# Pairing a minibinder with a strand of gluconate 5-dehydrogenase

An exposed β-strand poses a double chemical problem: its backbone needs hydrogen-bond partners, while the hydrophobic side chains around it need shelter from water. Here the strand belongs to gluconate 5-dehydrogenase from Pseudomonadota, and the partner is a 79-residue minibinder.

Target sequence: MQNTYLPPGLAPFSLLGKRALITGATRGIGQALAIGLAQAGAQVIVAGRQRAALQEVVQQLNNWGEHPEMLLLDVQDPASIETAFATLAGKPLDILINNAGIERLCPSLEVDETLWDSIVGTNLKGAFFCAQAAARLMVKQGSGSIINLCSLTSEVGVRGLPPTARQNQGWRA

Starting binder: DDNGKLAIINILIIPLPGGKYVFFIKEDIFKKKGDKIKVDTSIYKIKIRSPPDSSEEEKEKFLEEKLKKYVLLLLPASS

A model of the two together, with the target as the first chain:
Amino acid sequence: MQNTYLPPGLAPFSLLGKRALITGATRGIGQALAIGLAQAGAQVIVAGRQRAALQEVVQQLNNWGEHPEMLLLDVQDPASIETAFATLAGKPLDILINNAGIERLCPSLEVDETLWDSIVGTNLKGAFFCAQAAARLMVKQGSGSIINLCSLTSEVGVRGLPPTARQNQGWRA
Amino acid sequence: DDNGKLAIINILIIPLPGGKYVFFIKEDIFKKKGDKIKVDTSIYKIKIRSPPDSSEEEKEKFLEEKLKKYVLLLLPASS
């Protein structure tokens, strides 16, 4: 199938020629990033646990990018990680968006350097092995970018919002 | 050409009351020059706030759009 809609070299954040894997890409932030990277010209590989949800995301991506792919991947299962990255080993991987499992950080309410290191180390085990597998491919290629996303509130109960940062700083977008 | 360049970027998102978000971004850039590896580390703190009276859906979309923008800025794009 020929793609007739790529503007010649005019995208401001062009990722043409880059292949990107997004974990946890079937909803929320992961899905939004998959669409955004595809709109920037990347070939996206959307990863997640549910085939039907992945197929829906791939259909949306066909409107924007070239040859979107899906990948069944459970980041909490080391065998699933190994199997999934084995299927990627024959092709370049330029970008990993490591989102699955990270959206479920259950923070202690206080954020200092020690707690930060503990939360990242404990709740990113699956994301770590995905990053490790991607890094092995990227070292072999000589280039790559890994982005790890963490959010502190997804597993905290009603009272578990982070303490307010009462700094007198501008809160603007 | 940047043979051996690898970026590892960690983004921590802290939702706060009132539609506020704090992003802590640590960017580690590993550069291979010959047989040596050099690491440049940058740390960013970004504060944003959704518009007043935003619905839950509007706040989520606001977060998604801002995160998309920051991710695209951090990725090695032709520029």
């Amino acid at each position: 199938m020929q793609n007739t809609y790529l503007p010649p070299g005019l995208a401001p954040f062009s990722l043409l020629g880059k292949r990107a894997l997004i974990t946890g890409a079937t909803r929320g932030i992961g899905q939004a990033l998959a669409i955004g990277l595809a709109q920037a010209g990347a070939q996206v590989i959307v990863a997640g646990r549910q085939r039907a949800a992945l197929q829906e995301v791939v259909q949306q991506l066909n409107n924007w990018g070239e040859h979107p792919e899906m990948l069944l991947l459970d980041v909490q299962d080391p065998a699933s990680i190994e199997t999934a990255f084995a299927t990627l080993a024959g092709k370049p991987l330029d970008i990993l968006i490591n989102n699955a499992g990270i959206e479920r950080l259950c923070p202690s309410l206080e954020v200092d350097e020690t707690l930060w290191d503990s939360i990242v180390g404990t709740n990113l085990k699956g994301a770590f092995f995905c990053a490790q597998a991607a890094a092995r491919l990227m070292v072999k290629q000589g280039s790559g970018s890994i982005i790890n996303l963490c959010s502190l509130t997804s597993e905290v109960g009603v009272r578990g919002l982070p303490p307010t940062a009462r700094q007198n700083q501008g809160w603007r977008a | 050409d940047d043979n051996g360049k690898l970026a590892i970027i960690n983004i921590l998102i802290i939702p706060l009351p009132g539609g506020k978000y704090v992003f802590f971004i640590k960017e580690d850039i590993f550069k291979k020059k010959g047989d040596k590896i050099k690491v440049d580390t940058s740390i960013y703190k970004i504060k944003i706030r959704s518009p007043p009276d935003s619905s839950e859906e509007e706040k989520e979309k606001f977060l998604e759009e801002k995160l998309k923008k920051y991710v695209l800025l951090l990725l090695p794009a032709s520029s």

All structures and binding outcomes here are computational estimates, and none has been measured.

Initially, the binder's first strand pairs with the target's backbone from G142 to L152. The binder's helix lies against target I29, A32, L33 and G36, and its tail covers a hydrophobic patch. Each round makes one or more swaps in the working design, the best binder so far, and is judged against it.

## The tail and its hydrophobic patch

Round 1. The L75Q variant is predicted to bind the target worse. In the binder's tail, leucine reaches target L15, L37, I95 and I147. Glutamine keeps only I95 and hydrogen-bonds to target S145 as the binder repositions. That bond presumably cannot repay the lost hydrophobic burial, and leucine stays.

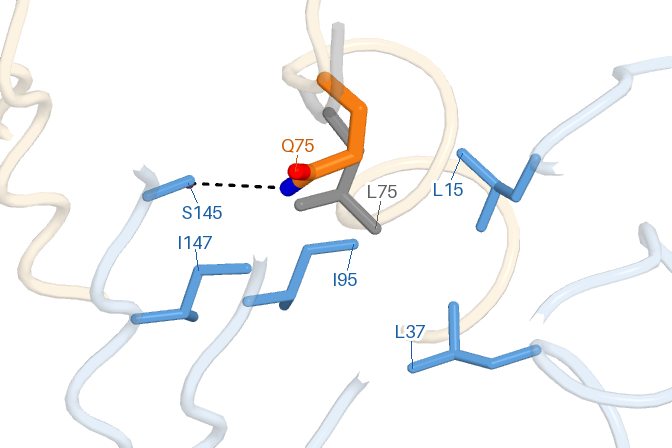
L75Q beside target L15, L37, I95, S145 and I147, with the old side chain gray, the new one orange and target residues blue. The close-ups each come from a single predicted structure, whose polar contacts are dashed; some don't hold up in repeat predictions, and the text doesn't count them.

Round 2. Taken as a set, L6F, I48V and L75I appear binding-neutral in the model. On the first strand, phenylalanine adds target A135 and I146 to leucine's M138 and G144. V48, on the third strand, finds target R172, while I75 keeps I95 and I147 but gives up L15 and L37. Gains and losses may cancel, and none of these swaps is kept.

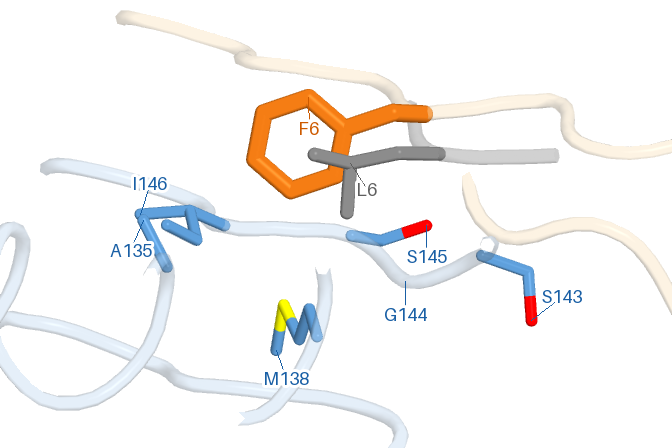
L6F near target A135, M138, G144 and I146.

## The helix and the supporting strands

Round 3. Note on K68S with P76G: predicted binding stays put. The helix lysine rests against target G36, whereas serine only brushes A32 and L33. In the tail, glycine loses proline's faint contacts with target L15, K18 and S145. Neither original side chain seems essential, but the working design is unchanged.

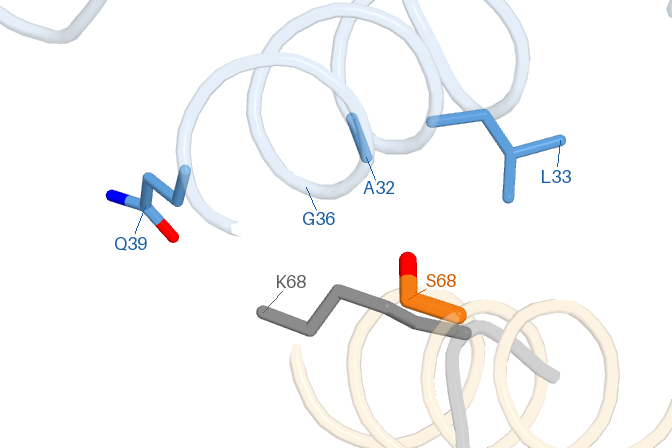
K68S near target A32, L33, G36 and Q39.

Round 4. As a variant of the working design, K45P with E60K is a weaker predicted binder. Neither position, on the third strand and the helix respectively, holds the target before or after, so contacts do not explain this. Proline removes a backbone hydrogen-bond donor and might strain the strand, though the charge reversal could also matter. Both are dropped.

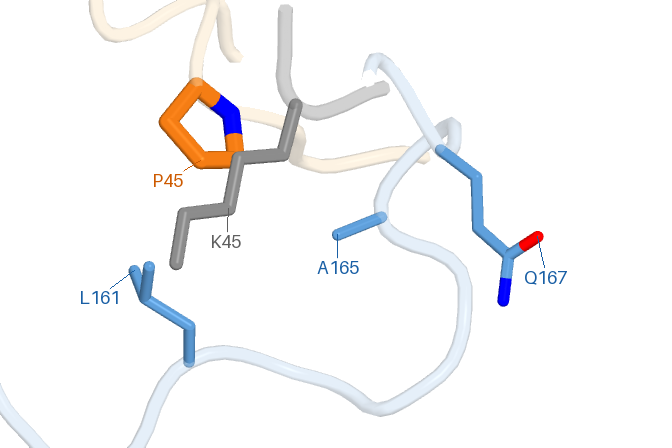
K45P with target L161, A165 and Q167.

## Along the paired strand

Round 5. Here L12E and K68E are evaluated together, and the result is a tighter predicted binder. On the first strand, L12 contacts target W116, C150 and L152; glutamate instead meets C106. E68 adds target L33 to G36. The binder settles differently, bringing its F30 against target L115 and its L72 against L37. The benefit may come from this new seating, but neither swap can be credited alone. Both enter the working design.

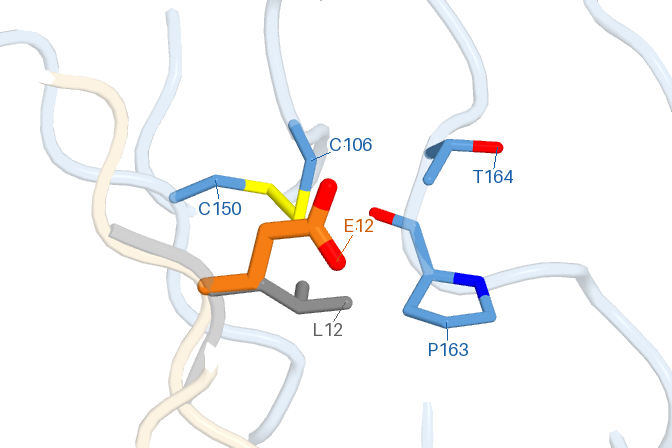
L12E near target C106 and C150, with the old binder laid onto the new pose.

Round 6. The P15V variant is expected to bind far worse. Proline, at the end of the paired stretch, lies against target L152. Valine touches T153 and makes backbone hydrogen bonds with L152 and S154, which looks attractive locally. However, the binder moves and loses the new contacts of its F30 and L72, perhaps outweighing those bonds. Proline is retained.

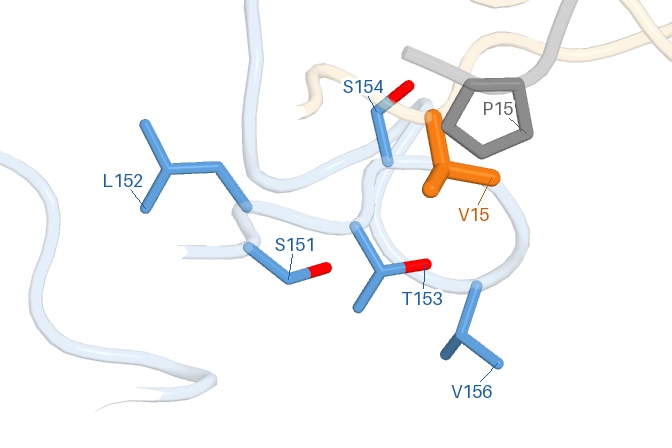
P15V beside target L152, T153 and S154.

## The sheet and its neighbors

Round 7. Taken on its own, D28R appears to favor binding in the prediction. On the binder's second strand, aspartate grazes target L109, while arginine grazes V111 and D112. A positive charge plausibly suits a loop bearing the target's acidic E110 and D112, although no salt bridge is seen. R28 is carried forward.

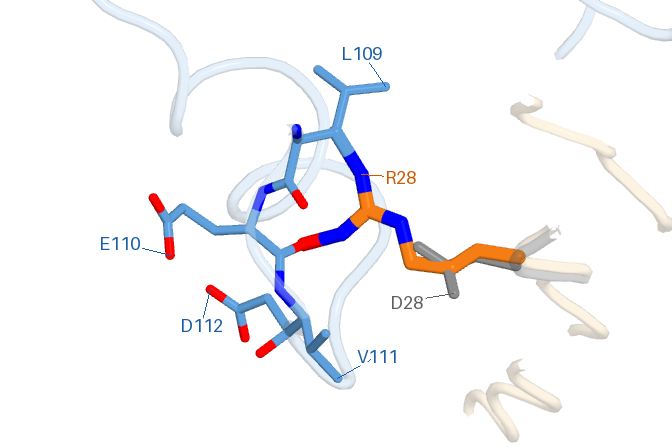
D28R near target L109, E110, V111 and D112.

Round 8. Note on I37L, Y70W and A77L: predicted binding goes down sharply. On the third strand, I37 contacts target L115, which leucine fails to hold. Helix position 70 stays unengaged, and L77 in the tail firms up a faint contact with target S14. The binder also shifts, so the cause is hard to assign. All are discarded.

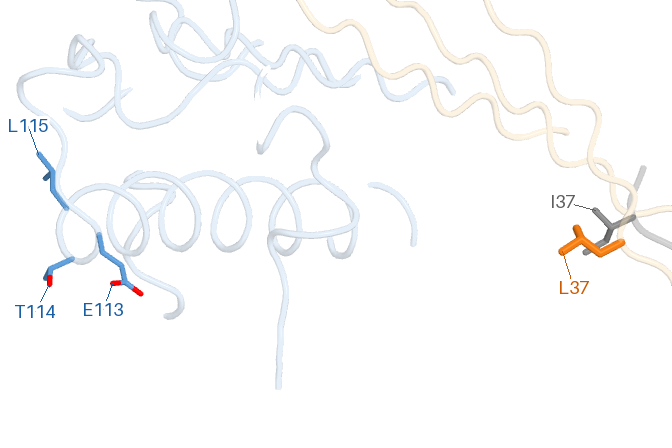
I37L near target E113, T114 and L115.

Round 9. As a variant of the working design, the combination of E12Y, I37T and V71L is a far weaker predicted binder. Tyrosine exchanges target C106 for C150, and threonine loses L115. L71 keeps valine's partners, target L33 and I147, but the binder's L67 leaves target I29 and its L75 leaves L37. Extra bulk or the more polar residue at 37 may unsettle the fit. Nothing is kept.

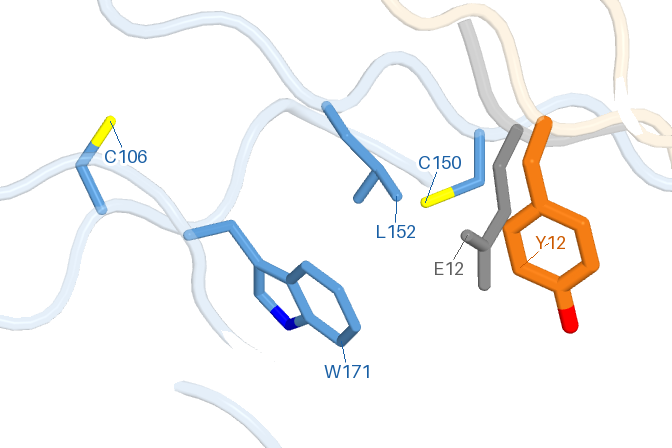
E12Y among target C106, C150, L152 and W171.

## The middle of the pairing

Round 10. The swaps under evaluation are I9K and L74F, and the result is a far looser predicted binder. I9 normally makes backbone hydrogen bonds with target I146 and N148 and rests its side chain against I147. L74, on the helix, has no lasting target contact. The variant cannot be placed reliably, so its contacts are unknown. A charge in the hydrophobic center is the likelier culprit, though it is not tested alone. Both swaps are rejected.

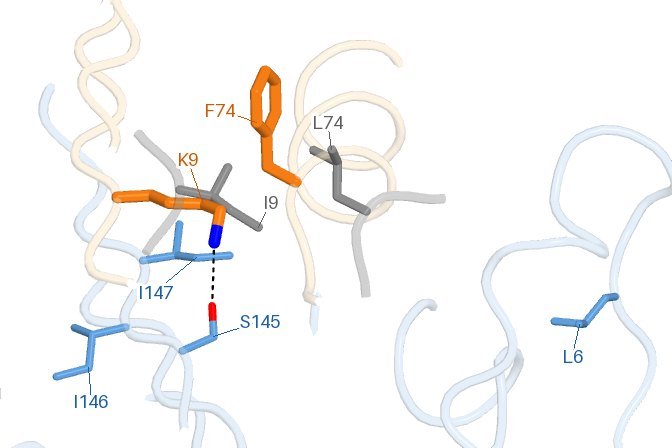
I9K and L74F with target S145, I146 and I147.

Round 11. The I8T and L63I variant is predicted to bind far worse. On the first strand, I8 contacts target L109, whereas threonine only skims I146 and W171. On the helix, I63 loses leucine's light touch on target I29. The binder moves, and its A7, I37 and E68 also lose contacts. Weaker hydrophobic support is a reasonable guess, and neither swap stays.

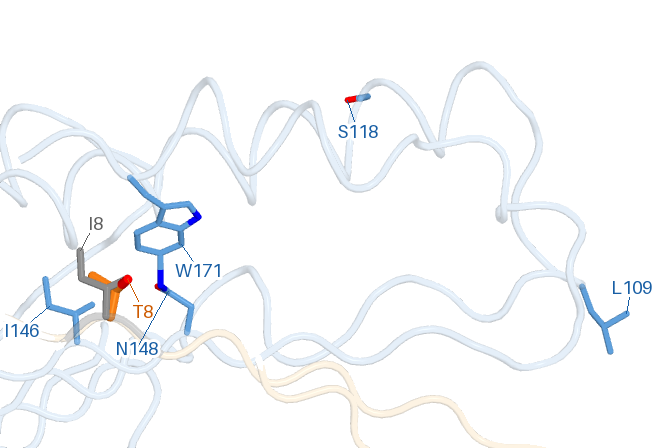
I8T near target L109, I146, N148 and W171.

## The periphery and the strand's ends

Round 12. By itself, R49Q is computed to be about binding-neutral. Neither residue at this third-strand position engages the target. The binder shifts and its I37 leaves target L115, suggesting that this contact alone cannot explain rounds 8 and 9. Arginine stays.

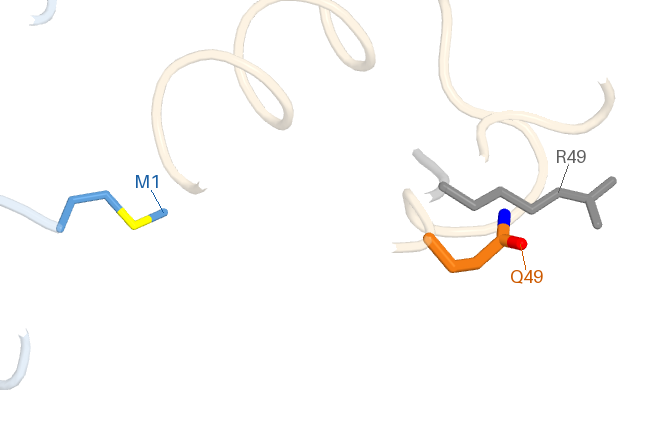
R49Q with target M1.

Round 13. Note on G4V, P15Y and I48L: predicted binding goes up. Glycine hardly reaches target G142, while valine contacts it along with W116 and V139. Where proline touched target L152, tyrosine lies against S151 and T153 and makes backbone hydrogen bonds with L152 and S154. Position 48 remains unengaged.

Both ends of the strand now look better anchored. Yet V15 made the same backbone bonds in round 6, so those bonds are not sufficient. The aromatic ring, V4 or both may be responsible. All three swaps join the working design.

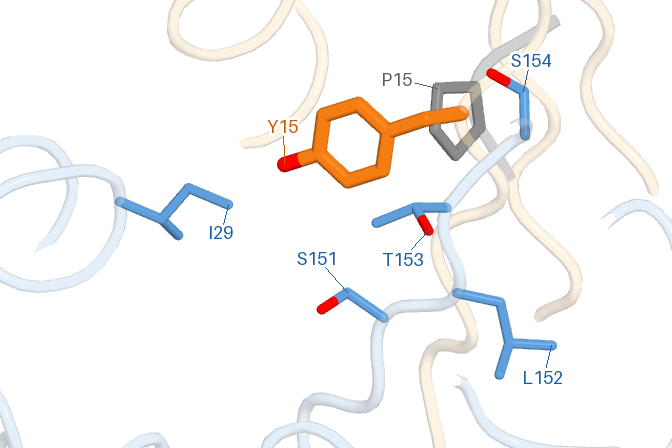
P15Y beside target S151, L152, T153 and S154.

## The edges of the hydrophobic surfaces

Round 14. As a variant of the working design, L72K is expected to bind about equally well. The helix leucine contacts target L15; lysine instead lies against G36 and hydrogen-bonds to its backbone. This position seems able to trade hydrophobic contact for polar contact, but leucine is kept.

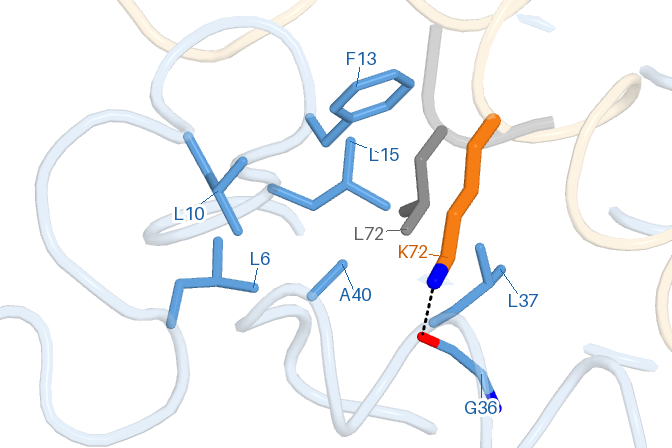
L72K near target L15, G36, L37 and A40.

Round 15. Evaluated together, L6I, K20R and Y70W give a binder predicted to be about as tight as the working design. Isoleucine keeps target M138 and exchanges G144 for V139 and S143, while the binder's V4 loses V139. On the second strand, R20 reaches target W171, which lysine does not hold. W70 again makes no lasting contact. None is adopted.

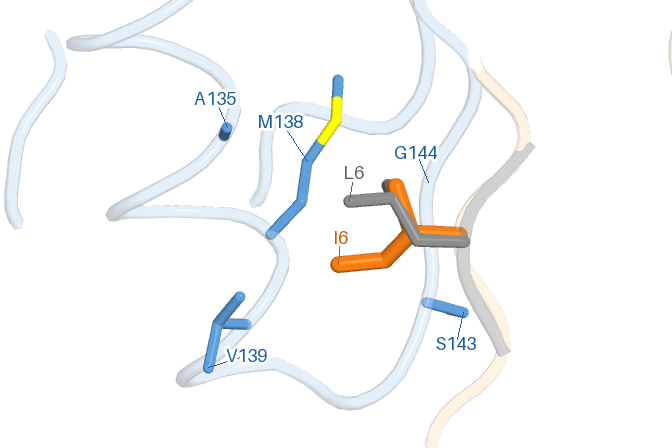
L6I near target M138, V139, S143 and G144, with the old binder laid onto the new pose.

Round 16. The L6I variant is predicted to bind about equally well. Alone, isoleucine makes the same exchange, keeping target M138 and taking V139 and S143 in place of G144. The site apparently accepts several hydrophobic shapes, and leucine remains.

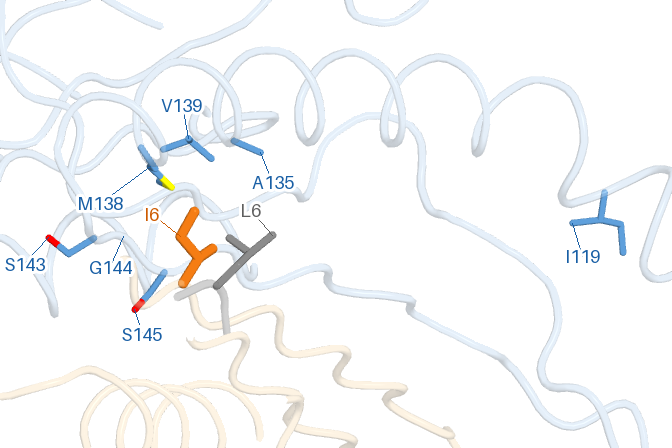
L6I among target M138, V139, S143 and G144.

## What this target wants

The best design comes from round 13 and carries G4V, L12E, P15Y, D28R, I48L and K68E. It is predicted to bind far better than the start, with a confidently modelled interface.

Final binder: DDNVKLAIINIEIIYLPGGKYVFFIKERIFKKKGDKIKVDTSIYKIKLRSPPDSSEEEKEKFLEEKLEKYVLLLLPASS

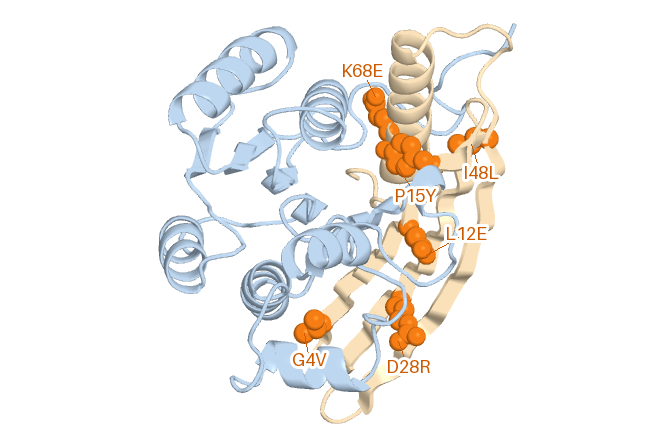
The whole final complex, with the target pale blue, the binder pale orange and side chains that differ from the start as orange spheres.

The predictions favor a strand whose backbone, at binder positions 5, 7, 9, 11, 13 and 15, pairs with the target from G142 to S154. Hydrophobic side chains carry the center: binder I9 and I11 against target I147, V71 against L33 and I147, and L75 against L15, I95 and I147. Binder V4, F30, K32 and I37 gather around target W116.

They also favor V4 with Y15, and E12 with E68, although each pair is supported only in combination. Arginine at binder position 28, near the target's acidic loop, helps on its own. Position 6 tolerates different hydrophobic residues, and position 72 accepts lysine.

The modelled outcomes argue against glutamine at 75 and valine in place of P15. Less certainly, they warn against charge at 9, threonine at 8, replacing I37 and proline at 45. They favor new hydrogen bonds only where the surrounding hydrophobic fit largely survives.